Redesigning a nanobody against the ribosomal protein uS8c

The target is the small ribosomal subunit protein uS8c from Nephroselmis olivacea, shown here as a sequence that may be one domain of it, and the binder is a nanobody.

Target sequence: MIQDTIADMLTRIRNANAMRIYTVCMPMTSVAREIAVILETEGWIDSWKEASVNSLILRLKYRGAKQQPILTGLRRVSRSGCRVYVSAKEVPKVLGGMGTAIISTSKGIMTDREARNHRLGGEVICLIW

Starting nanobody sequence: EVQLVESGGGLVQPGGSLRLSCAASGRTFSINRMGWFRQAPGQEREFVALIIWSGGRTDYSDSAKGRFTISRDNAKNTVYLQMNSLKPEDTGVYFCAAALPGPEMKIYWGQGTQVTVSS

A model of the two together, with the target as the first chain:
């Protein structure tokens, strides 16, 4: 469930950032939507919406005339064939807390901060900075 | 490169207030978020507050919530930390931090400013 769909989503975002494209489309899934919500809430993207024909659309953020991406780093951690799980105490901090880790827990997909607050471990999906 | 210079630290009595400043220079247009960390002797550097450059969203550690406020002045490329209701456990060196773009997760640090809360 989290496997190829998430890798595809992250690749599309990474490619769009490299090309300074503002709009990224991908298939809508419940997991992709939950990740989009986190990206928006944490300030990594401008917005997201569901489009017709079951598509998810993200609007990326850039800064200034040189179009510096707001989301500069995006690293998939847990992968098909090499899953990464952590206890609540092992939940990673990105840039000491300045970035975001997305964790898949028994209570849903959430940020590293939310996971620590709820004392939940889970699968480390990706790191964002 | 980016240079960060903190100021505003000092000695203050419990219950008092301080306002820290962090001036950023160099390639500042690359900065997408800034924050404050602190370190007591013999302790690890701990997160205090974060401000996201785009949109101005803020976040705080549990110990800082309700007492500290992070803010910015875009024109001066400066970030502030208003610290109210200071306690002795807030004592430490406060470091300004900036996150810059790149394939590696990298934080640029200031030199730090001492904050001492003591009677």
């Amino acid at each position: 469930m989290i496997q190829d769909t998430i890798a595809d989503m992250l690749t599309r975002i990474r490619n769009a950032n490299a090309m300074r494209i503002y709009t990224v489309c991908m298939p809508m899934t419940s997991v992709a939507r939950e990740i989009a919500v986190i990206l928006e809430t944490e300030g990594w993207i401008d917005s997201w919406k569901e489009a017709s024909v079951n598509s998810l659309i993200l609007r990326l953020k850039y800064r200034g005339a040189k179009q510096q991406p707001i989301l500069t780093g995006l690293r998939r951690v847990s992968r098909s064939g090499c899953r990464v799980y952590v206890s609540a105490k092992e939940v990673p901090k990105v840039l000491g807390g300045m970035g975001t880790a997305i964790i898949s827990t028994s209570k849903g997909i959430m940020t590293d901060r939310e996971a620590r607050n709820h004392r939940l471990g889970g699968e480390v999906i990706c790191l964002i900075w | 490169e980016v240079q960060l210079v903190e100021s505003g630290g000092g000695l203050v009595q419990p219950g008092g207030s301080l306002r820290l400043s962090c001036a950023a220079s160099g390639r500042t247009f690359s900065i997408n978020r800034m924050g404050w960390f602190r370190q007591a002797p013999g302790q690890e550097r701990e997160f205090v507050a974060l401000i996201i450059w785009s949109g101005g969203r803020t976040d705080y550690s549990d110990s800082a919530k309700g007492r500290f406020t992070i803010s910015r002045d875009n024109a001066k490329n400066t970030v502030y930390l208003q610290m109210n209701s200071l306690k002795p456990e807030d004592t430490g060196v406060y470091f300004c931090a900036a996150a810059l773009p790149g394939p590696e997760m990298k934080i640029y640090w200031g030199q730090g400013t001492q904050v001492t809360v003591s009677s």

Every structure, contact and outcome described below was computed; none was measured in a laboratory. Residues are numbered sequentially along each chain as shown, not by an antibody numbering scheme.

The first variant carried four replacements in the nanobody: serine 30 to aspartate, arginine 33 to glycine, leucine 50 to glycine and alanine 97 to tyrosine. Against the target, it was predicted to perform far worse than the starting design, which remained the running best. In that design the side chain of Arg33, in the first CDR loop, hydrogen-bonded to the backbone of target residues Glu42 and Met98 and packed against Trp44 and Met98. Leu50, in the second loop, also packed on Met98, while Ser30 and Ala97 made only slight contacts. The variant could not be placed reliably on the target, so its new contacts cannot be read. Two glycines removed side chains that had been in contact, which may have contributed, but the four replacements were not separated.

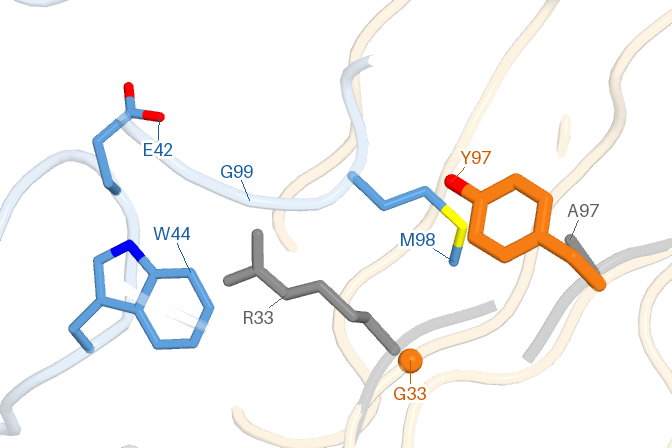
Arginine 33 to glycine and alanine 97 to tyrosine, laid onto the earlier design's pose, with the old side chains in gray, the new ones in orange and target residues Glu42, Trp44, Met98 and Gly99 in blue. Throughout, dashed lines are the polar contacts of just the one model drawn; the text goes by what most predictions agree on, which may be fewer bonds.

Next, methionine 105 to glutamine was examined, in the third CDR loop. Binding was predicted to be enhanced by it, and the variant became the running best. Met105 had packed on the target's Leu95 and Trp129; Gln105 kept the contact with Trp129 and exchanged Leu95 for neighboring Val94. Elsewhere, the backbone of the binder's Gly102 gained a hydrogen bond to Thr72, while Arg33 no longer packed on Met98. The additional hydrogen bond may account for part of the gain, though the exchange of contacts at position 105 does not by itself explain it.

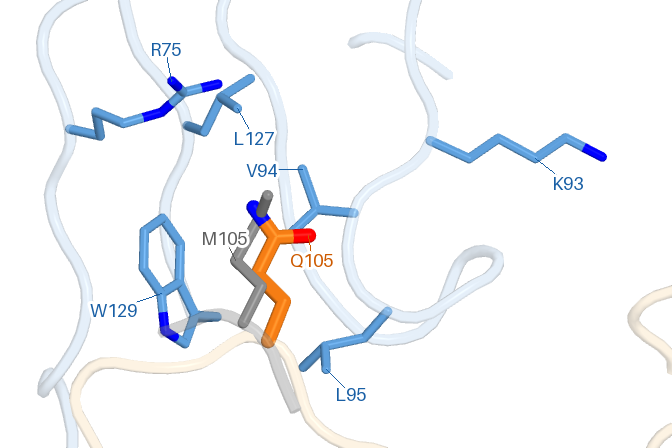
Methionine 105 to glutamine, shown with target residues Val94, Leu95 and Trp129 among its surroundings.

The following variant combined isoleucine 52 to asparagine with tryptophan 53 to aspartate, both in the second CDR loop. Its predicted affinity was essentially unchanged, and the running best was retained. Trp53 had packed on the target's Arg63, whereas Asp53 formed a salt bridge with the same residue. At position 52, slight contacts with Glu42 and Gly43 gave way to slight contacts with Gly43 and Lys61. The binder's Arg57 also shifted, packing on Glu42 but losing its side-chain hydrogen bond to the backbone of Thr41. A plausible reading is that the new attraction between opposite charges was offset by what was lost around it.

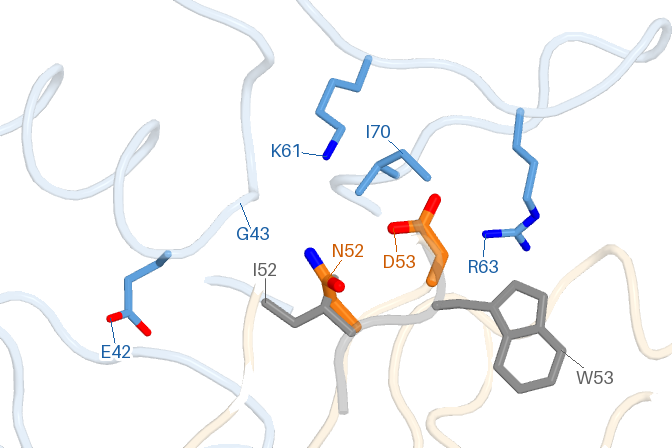
Tryptophan 53 to aspartate and isoleucine 52 to asparagine, shown with target residues Glu42, Gly43, Lys61, Arg63 and Ile70.

Four replacements were then made together: serine 30 to glycine, glycine 35 to proline, arginine 57 to threonine and alanine 98 to proline. The variant's engagement with the target was predicted to fade severely, and the running best stood. Before the change, the side chain of Arg57 hydrogen-bonded to the backbone of the target's Thr41 and packed on that residue. Ser30 lightly touched Arg63, and Gly35 and Ala98 lightly touched Met98. No trustworthy arrangement of the new complex emerged. Threonine is shorter than arginine and uncharged, and proline restricts the backbone, so several of these replacements could have done harm; the result does not say which.

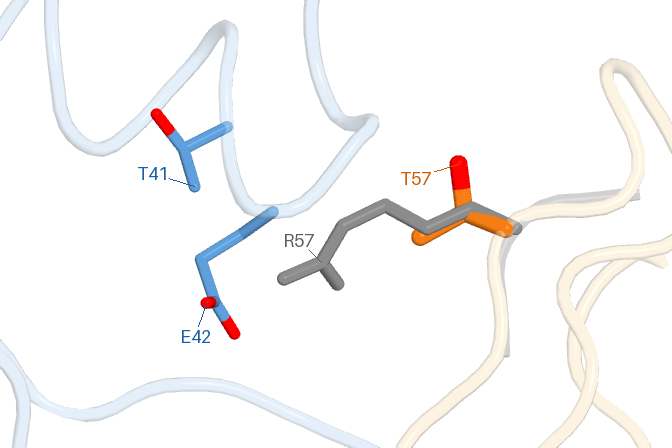
Arginine 57 to threonine, laid onto the earlier design's pose, with target residues Thr41 and Glu42.

Proline 101 to asparagine, in the third CDR loop, was examined alone. It was predicted not to alter affinity appreciably, so the running best did not change. Pro101 had packed on the target's Gln68 and Thr72; Asn101 packed on Thr72 only. Arg33 regained its packing on Met98, but the backbone of Gly102 lost its hydrogen bond to Trp129. These gains and losses may have roughly balanced. The polar side chain was evidently tolerated here in the model, although it formed no hydrogen bond of its own to the target.

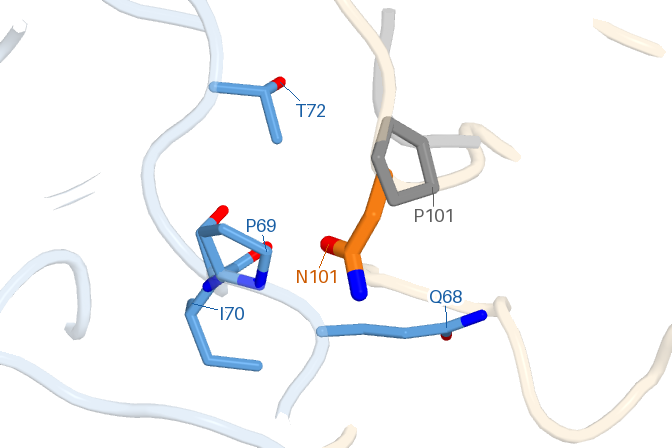
Proline 101 to asparagine, shown with target residues Gln68, Pro69, Ile70 and Thr72.

In the next variant, glycine 35 was replaced by leucine. Against the target, this variant was predicted to perform far worse than the running best, and it was not carried forward. Gly35 belongs to the first CDR region and lightly touched the target's Met98. With leucine in its place, the modelled complex could not be settled with any confidence. Because this was a single replacement, the loss can be assigned to it. Leucine is much larger than glycine, and the likely reason is that the position has little room for a side chain.

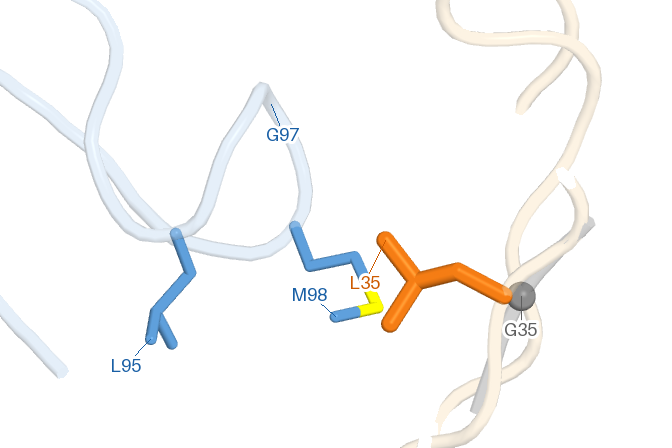
Glycine 35 to leucine, laid onto the earlier design's pose, with target residues Leu95, Gly97 and Met98.

Tryptophan 53 to phenylalanine kept an aromatic ring in the second CDR loop but made it smaller. Binding was predicted to be largely unaffected by it, and the running best was retained. Trp53 had packed on the target's Arg63; Phe53 made no lasting contact with the target. That the prediction hardly moved suggests that the packing of tryptophan on Arg63 contributed little. This agrees with the earlier variant in which aspartate occupied the same position, though that one also carried a second replacement.

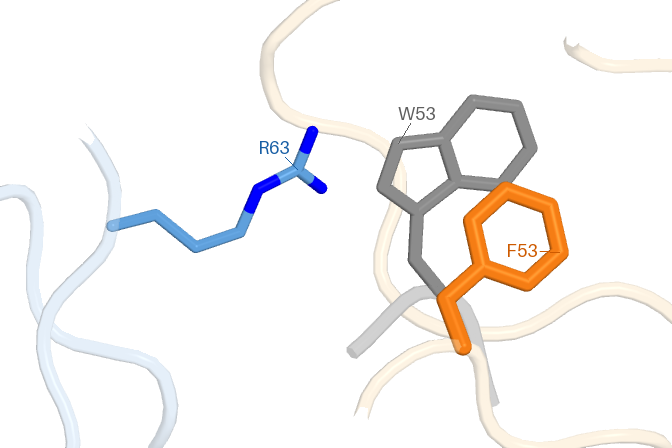
Tryptophan 53 to phenylalanine, shown with target residue Arg63.

Aspartate 59 to serine was the next replacement, near the end of the second CDR region. The variant's engagement with the target was predicted to remain steady, and the running best was kept. Asp59 had formed a salt bridge with Arg113 on a target helix, whereas uncharged Ser59 only brushed against that arginine. The salt bridge therefore seems to have added little to the predicted binding. A contact that looks favorable in a structure need not be one on which the complex depends.

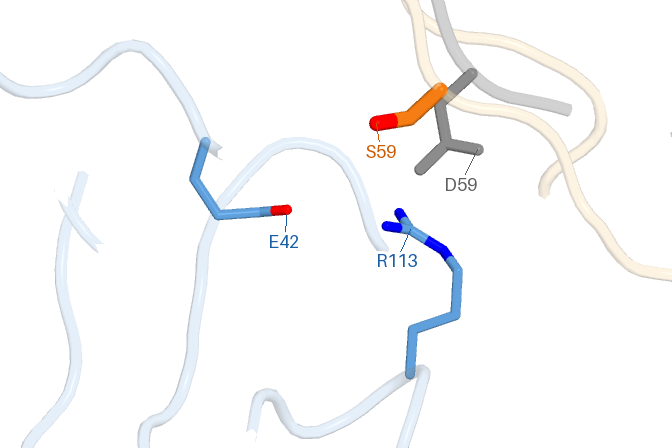
Aspartate 59 to serine, shown with target residues Glu42 and Arg113.

Serine 54 to alanine, also in the second CDR loop, was predicted to leave affinity about where it was. The running best again stayed in place. The side chain of Ser54 had hydrogen-bonded to the target's Lys61. Alanine cannot form such a bond, but Ala54 packed on Ile70 instead. The likely explanation is an even exchange, with a small nonpolar contact making up for the lost polar one.

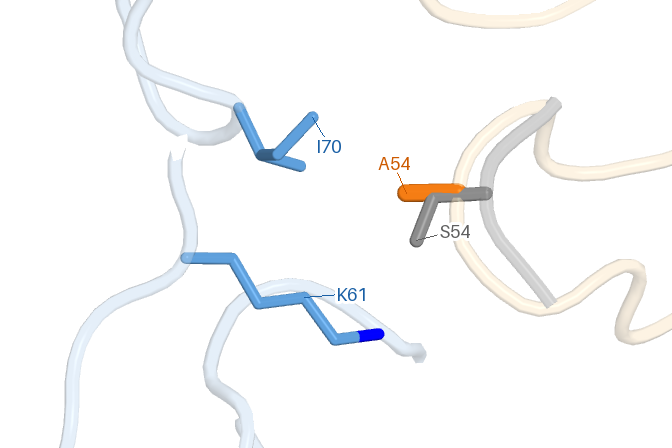
Serine 54 to alanine, shown with target residues Lys61 and Ile70.

Two neighboring replacements in the third CDR loop were then combined: proline 101 to asparagine and glycine 102 to glutamate. Against the target, this variant was predicted to perform better than the running best, and it took that place. Asn101 packed on Thr72, as it had when tested alone, and Arg33 again packed on Met98. The backbone of residue 102 kept its hydrogen bond to Thr72 but lost the one to Trp129. Since asparagine 101 alone had made little difference, the gain appears to need glutamate 102, either by itself or in partnership with asparagine. The contacts do not show why, because the glutamate side chain had no recorded contact with the target.

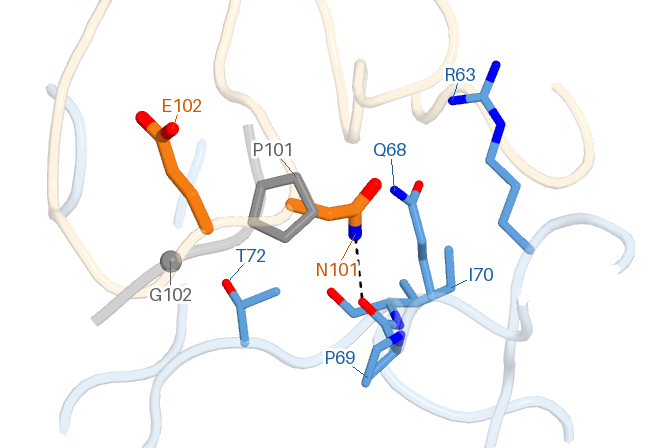
Proline 101 to asparagine and glycine 102 to glutamate, shown with target residues Arg63, Gln68, Pro69, Ile70 and Thr72.

Glycine 55 to asparagine was examined next, in the second CDR loop. Binding was predicted to be enhanced by it, and the variant became the running best. Gly55 had made no lasting contact with the target. Asn55 lightly touched Glu40, Thr41, Glu42, Gly43 and Lys61. Around it, Ile52 now packed on Glu42, and Ser54 packed on Lys61 while its side chain hydrogen-bonded to the backbone of Gly43. Trp53 lost its packing on Arg63, a contact that had already appeared dispensable. The gain probably reflects a polar side chain reaching a largely polar stretch of the target that glycine had left untouched.

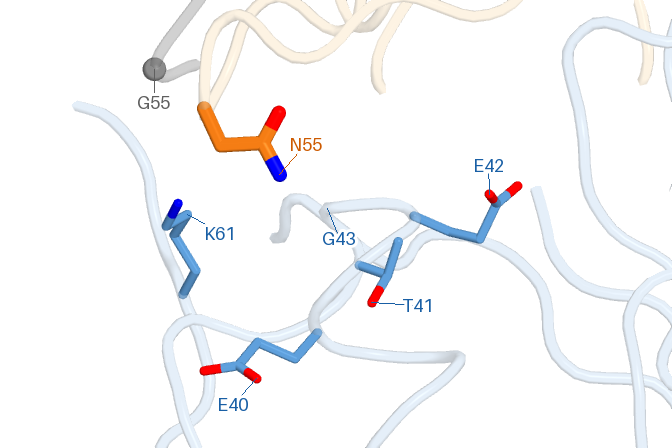
Glycine 55 to asparagine, shown with target residues Glu40, Thr41, Glu42, Gly43 and Lys61.

The next variant carried asparagine 32 to valine, glycine 35 to valine, arginine 57 to serine and glutamine 105 to lysine. Its affinity was predicted to fall sharply, and the running best was unchanged. Previously, the side chain of Asn32 hydrogen-bonded to the backbone of the target's Ile70, Arg57 packed on Thr41, and Gln105 packed on Trp129. Gly35 lay lightly against Met98. The variant's position on the target was too uncertain to interpret. Valine 35 is a reasonable suspect, since the larger leucine had failed there alone, but the other three replacements cannot be cleared.

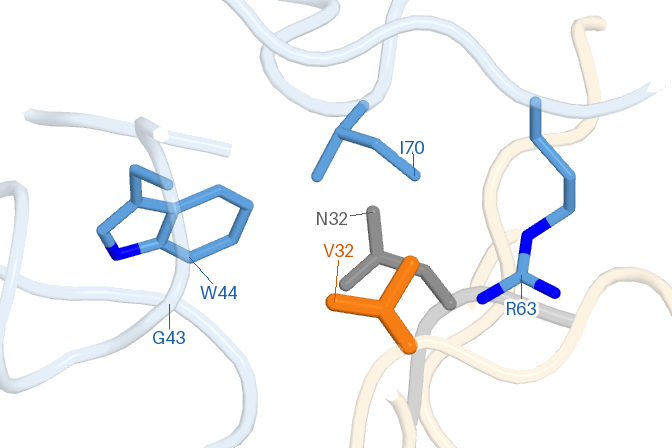
Asparagine 32 to valine, shown with target residues Gly43, Trp44, Arg63 and Ile70.

Phenylalanine 29 to serine, in the first CDR region, was predicted not to alter affinity noticeably, and the running best was retained. Phe29 had met the target through its backbone, which hydrogen-bonded to Arg63. Ser29 made the same backbone bond. The likely reason for the unchanged result is that the contact did not depend on the side chain, so exchanging a large aromatic group for a small polar one left it intact.

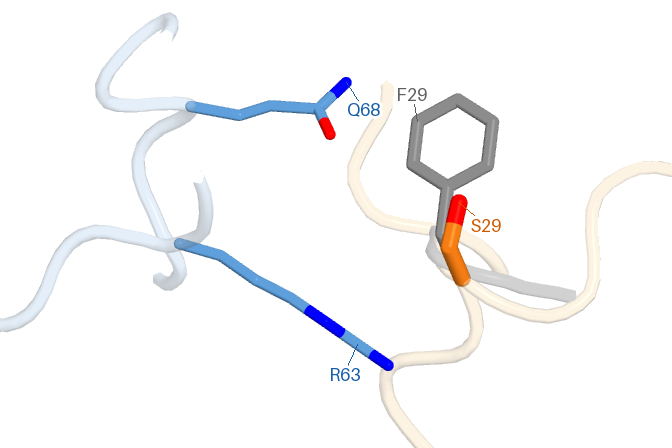
Phenylalanine 29 to serine, shown with target residues Arg63 and Gln68.

Another group of four followed: asparagine 32 to serine, methionine 34 to valine, tryptophan 53 to tyrosine and alanine 99 to threonine. The variant's engagement with the target was predicted to intensify, and it became the running best. Ser32 gave up the hydrogen bond to the backbone of Ile70 and lightly touched Trp44. Val34 and Tyr53 kept the slight contacts of their predecessors, with Met98 and Arg63 respectively. Thr99, in the third loop, packed on Leu95 and Met98, where alanine had made only slight contact. Elsewhere, Asn55 gained a side-chain hydrogen bond to the backbone of Glu40, Asn101 gained one to Arg63, and Ser54 packed on Ile70, while Phe37 lost its packing on Gly96. The larger threonine side chain may have helped, but the gain belongs to the group, not to any one member.

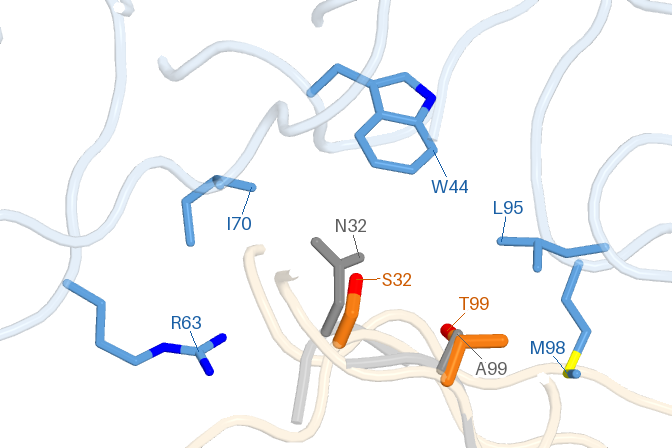
Alanine 99 to threonine and asparagine 32 to serine, shown with target residues Trp44, Arg63, Ile70, Leu95 and Met98.

Arginine 33 to isoleucine was examined as a single replacement. Against the target, the variant was predicted to perform far worse than the running best, which was kept. The side chain of Arg33 had hydrogen-bonded to the backbone of Glu42 and Met98, formed a salt bridge with Glu42 and packed on Trp44. With isoleucine, no dependable placement on the target was obtained. Isoleucine has neither the charge nor the hydrogen-bonding groups of arginine, and their loss is the probable cause.

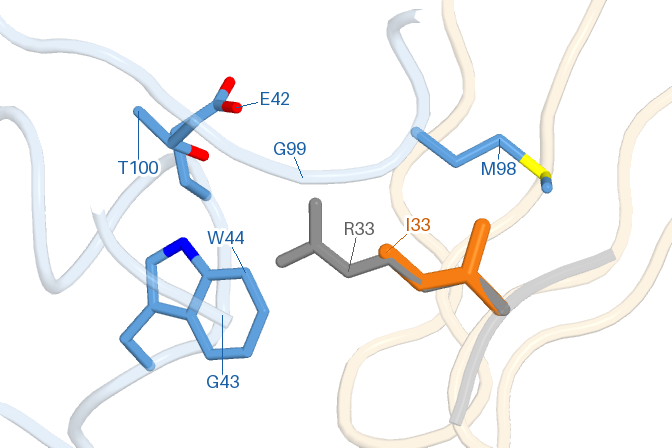
Arginine 33 to isoleucine, laid onto the earlier design's pose, with target residues Glu42, Gly43, Trp44, Met98, Gly99 and Thr100.

The overall best was therefore the variant that combined serine 32, valine 34, tyrosine 53, asparagine 55, threonine 99, asparagine 101, glutamate 102 and glutamine 105. It was predicted to bind far better than the starting nanobody, and its modelled interface was confident.

Sequence of the overall best: EVQLVESGGGLVQPGGSLRLSCAASGRTFSISRVGWFRQAPGQEREFVALIIYSNGRTDYSDSAKGRFTISRDNAKNTVYLQMNSLKPEDTGVYFCAATLNEPEQKIYWGQGTQVTVSS

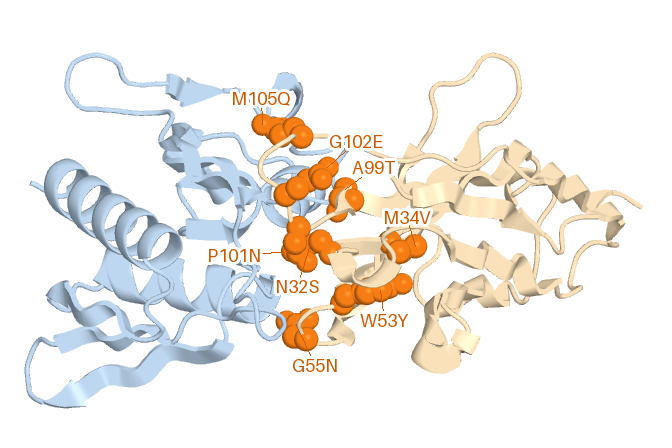
The whole complex, with the target in pale blue, the nanobody in pale orange and the side chains that differ from the start as orange spheres.

For this target, the predictions favor a binder built around arginine 33. Its positive charge and hydrogen-bonding groups suit the site formed by Glu42, Trp44 and Met98, and isoleucine alone was enough to undo the predicted complex. They also favor glycine at position 35: leucine failed there alone, and proline and valine appeared only in groups that failed. Arg57, which meets Thr41, is prudent to keep, although its replacements were never tested singly. The same caution applies to Leu50 beside Met98.

Improvement was predicted from a polar asparagine at position 55, facing Glu40 to Gly43, and from glutamine at 105, near Trp129. Lysine at 105 appeared only in a failed group, so its own effect is unknown. Glutamate 102 was favorable alongside asparagine 101, for reasons the contacts leave open. Threonine 99, packing on Leu95 and Met98, is promising but was tested only with three other replacements.

Several positions were forgiving. Phenylalanine 29, tryptophan 53, serine 54 and aspartate 59 each accepted a single replacement with little predicted change, even when a visible contact was lost. The predictions thus advise against bulk at position 35, against removing the charge at position 33, and against judging a residue's importance by its contacts alone.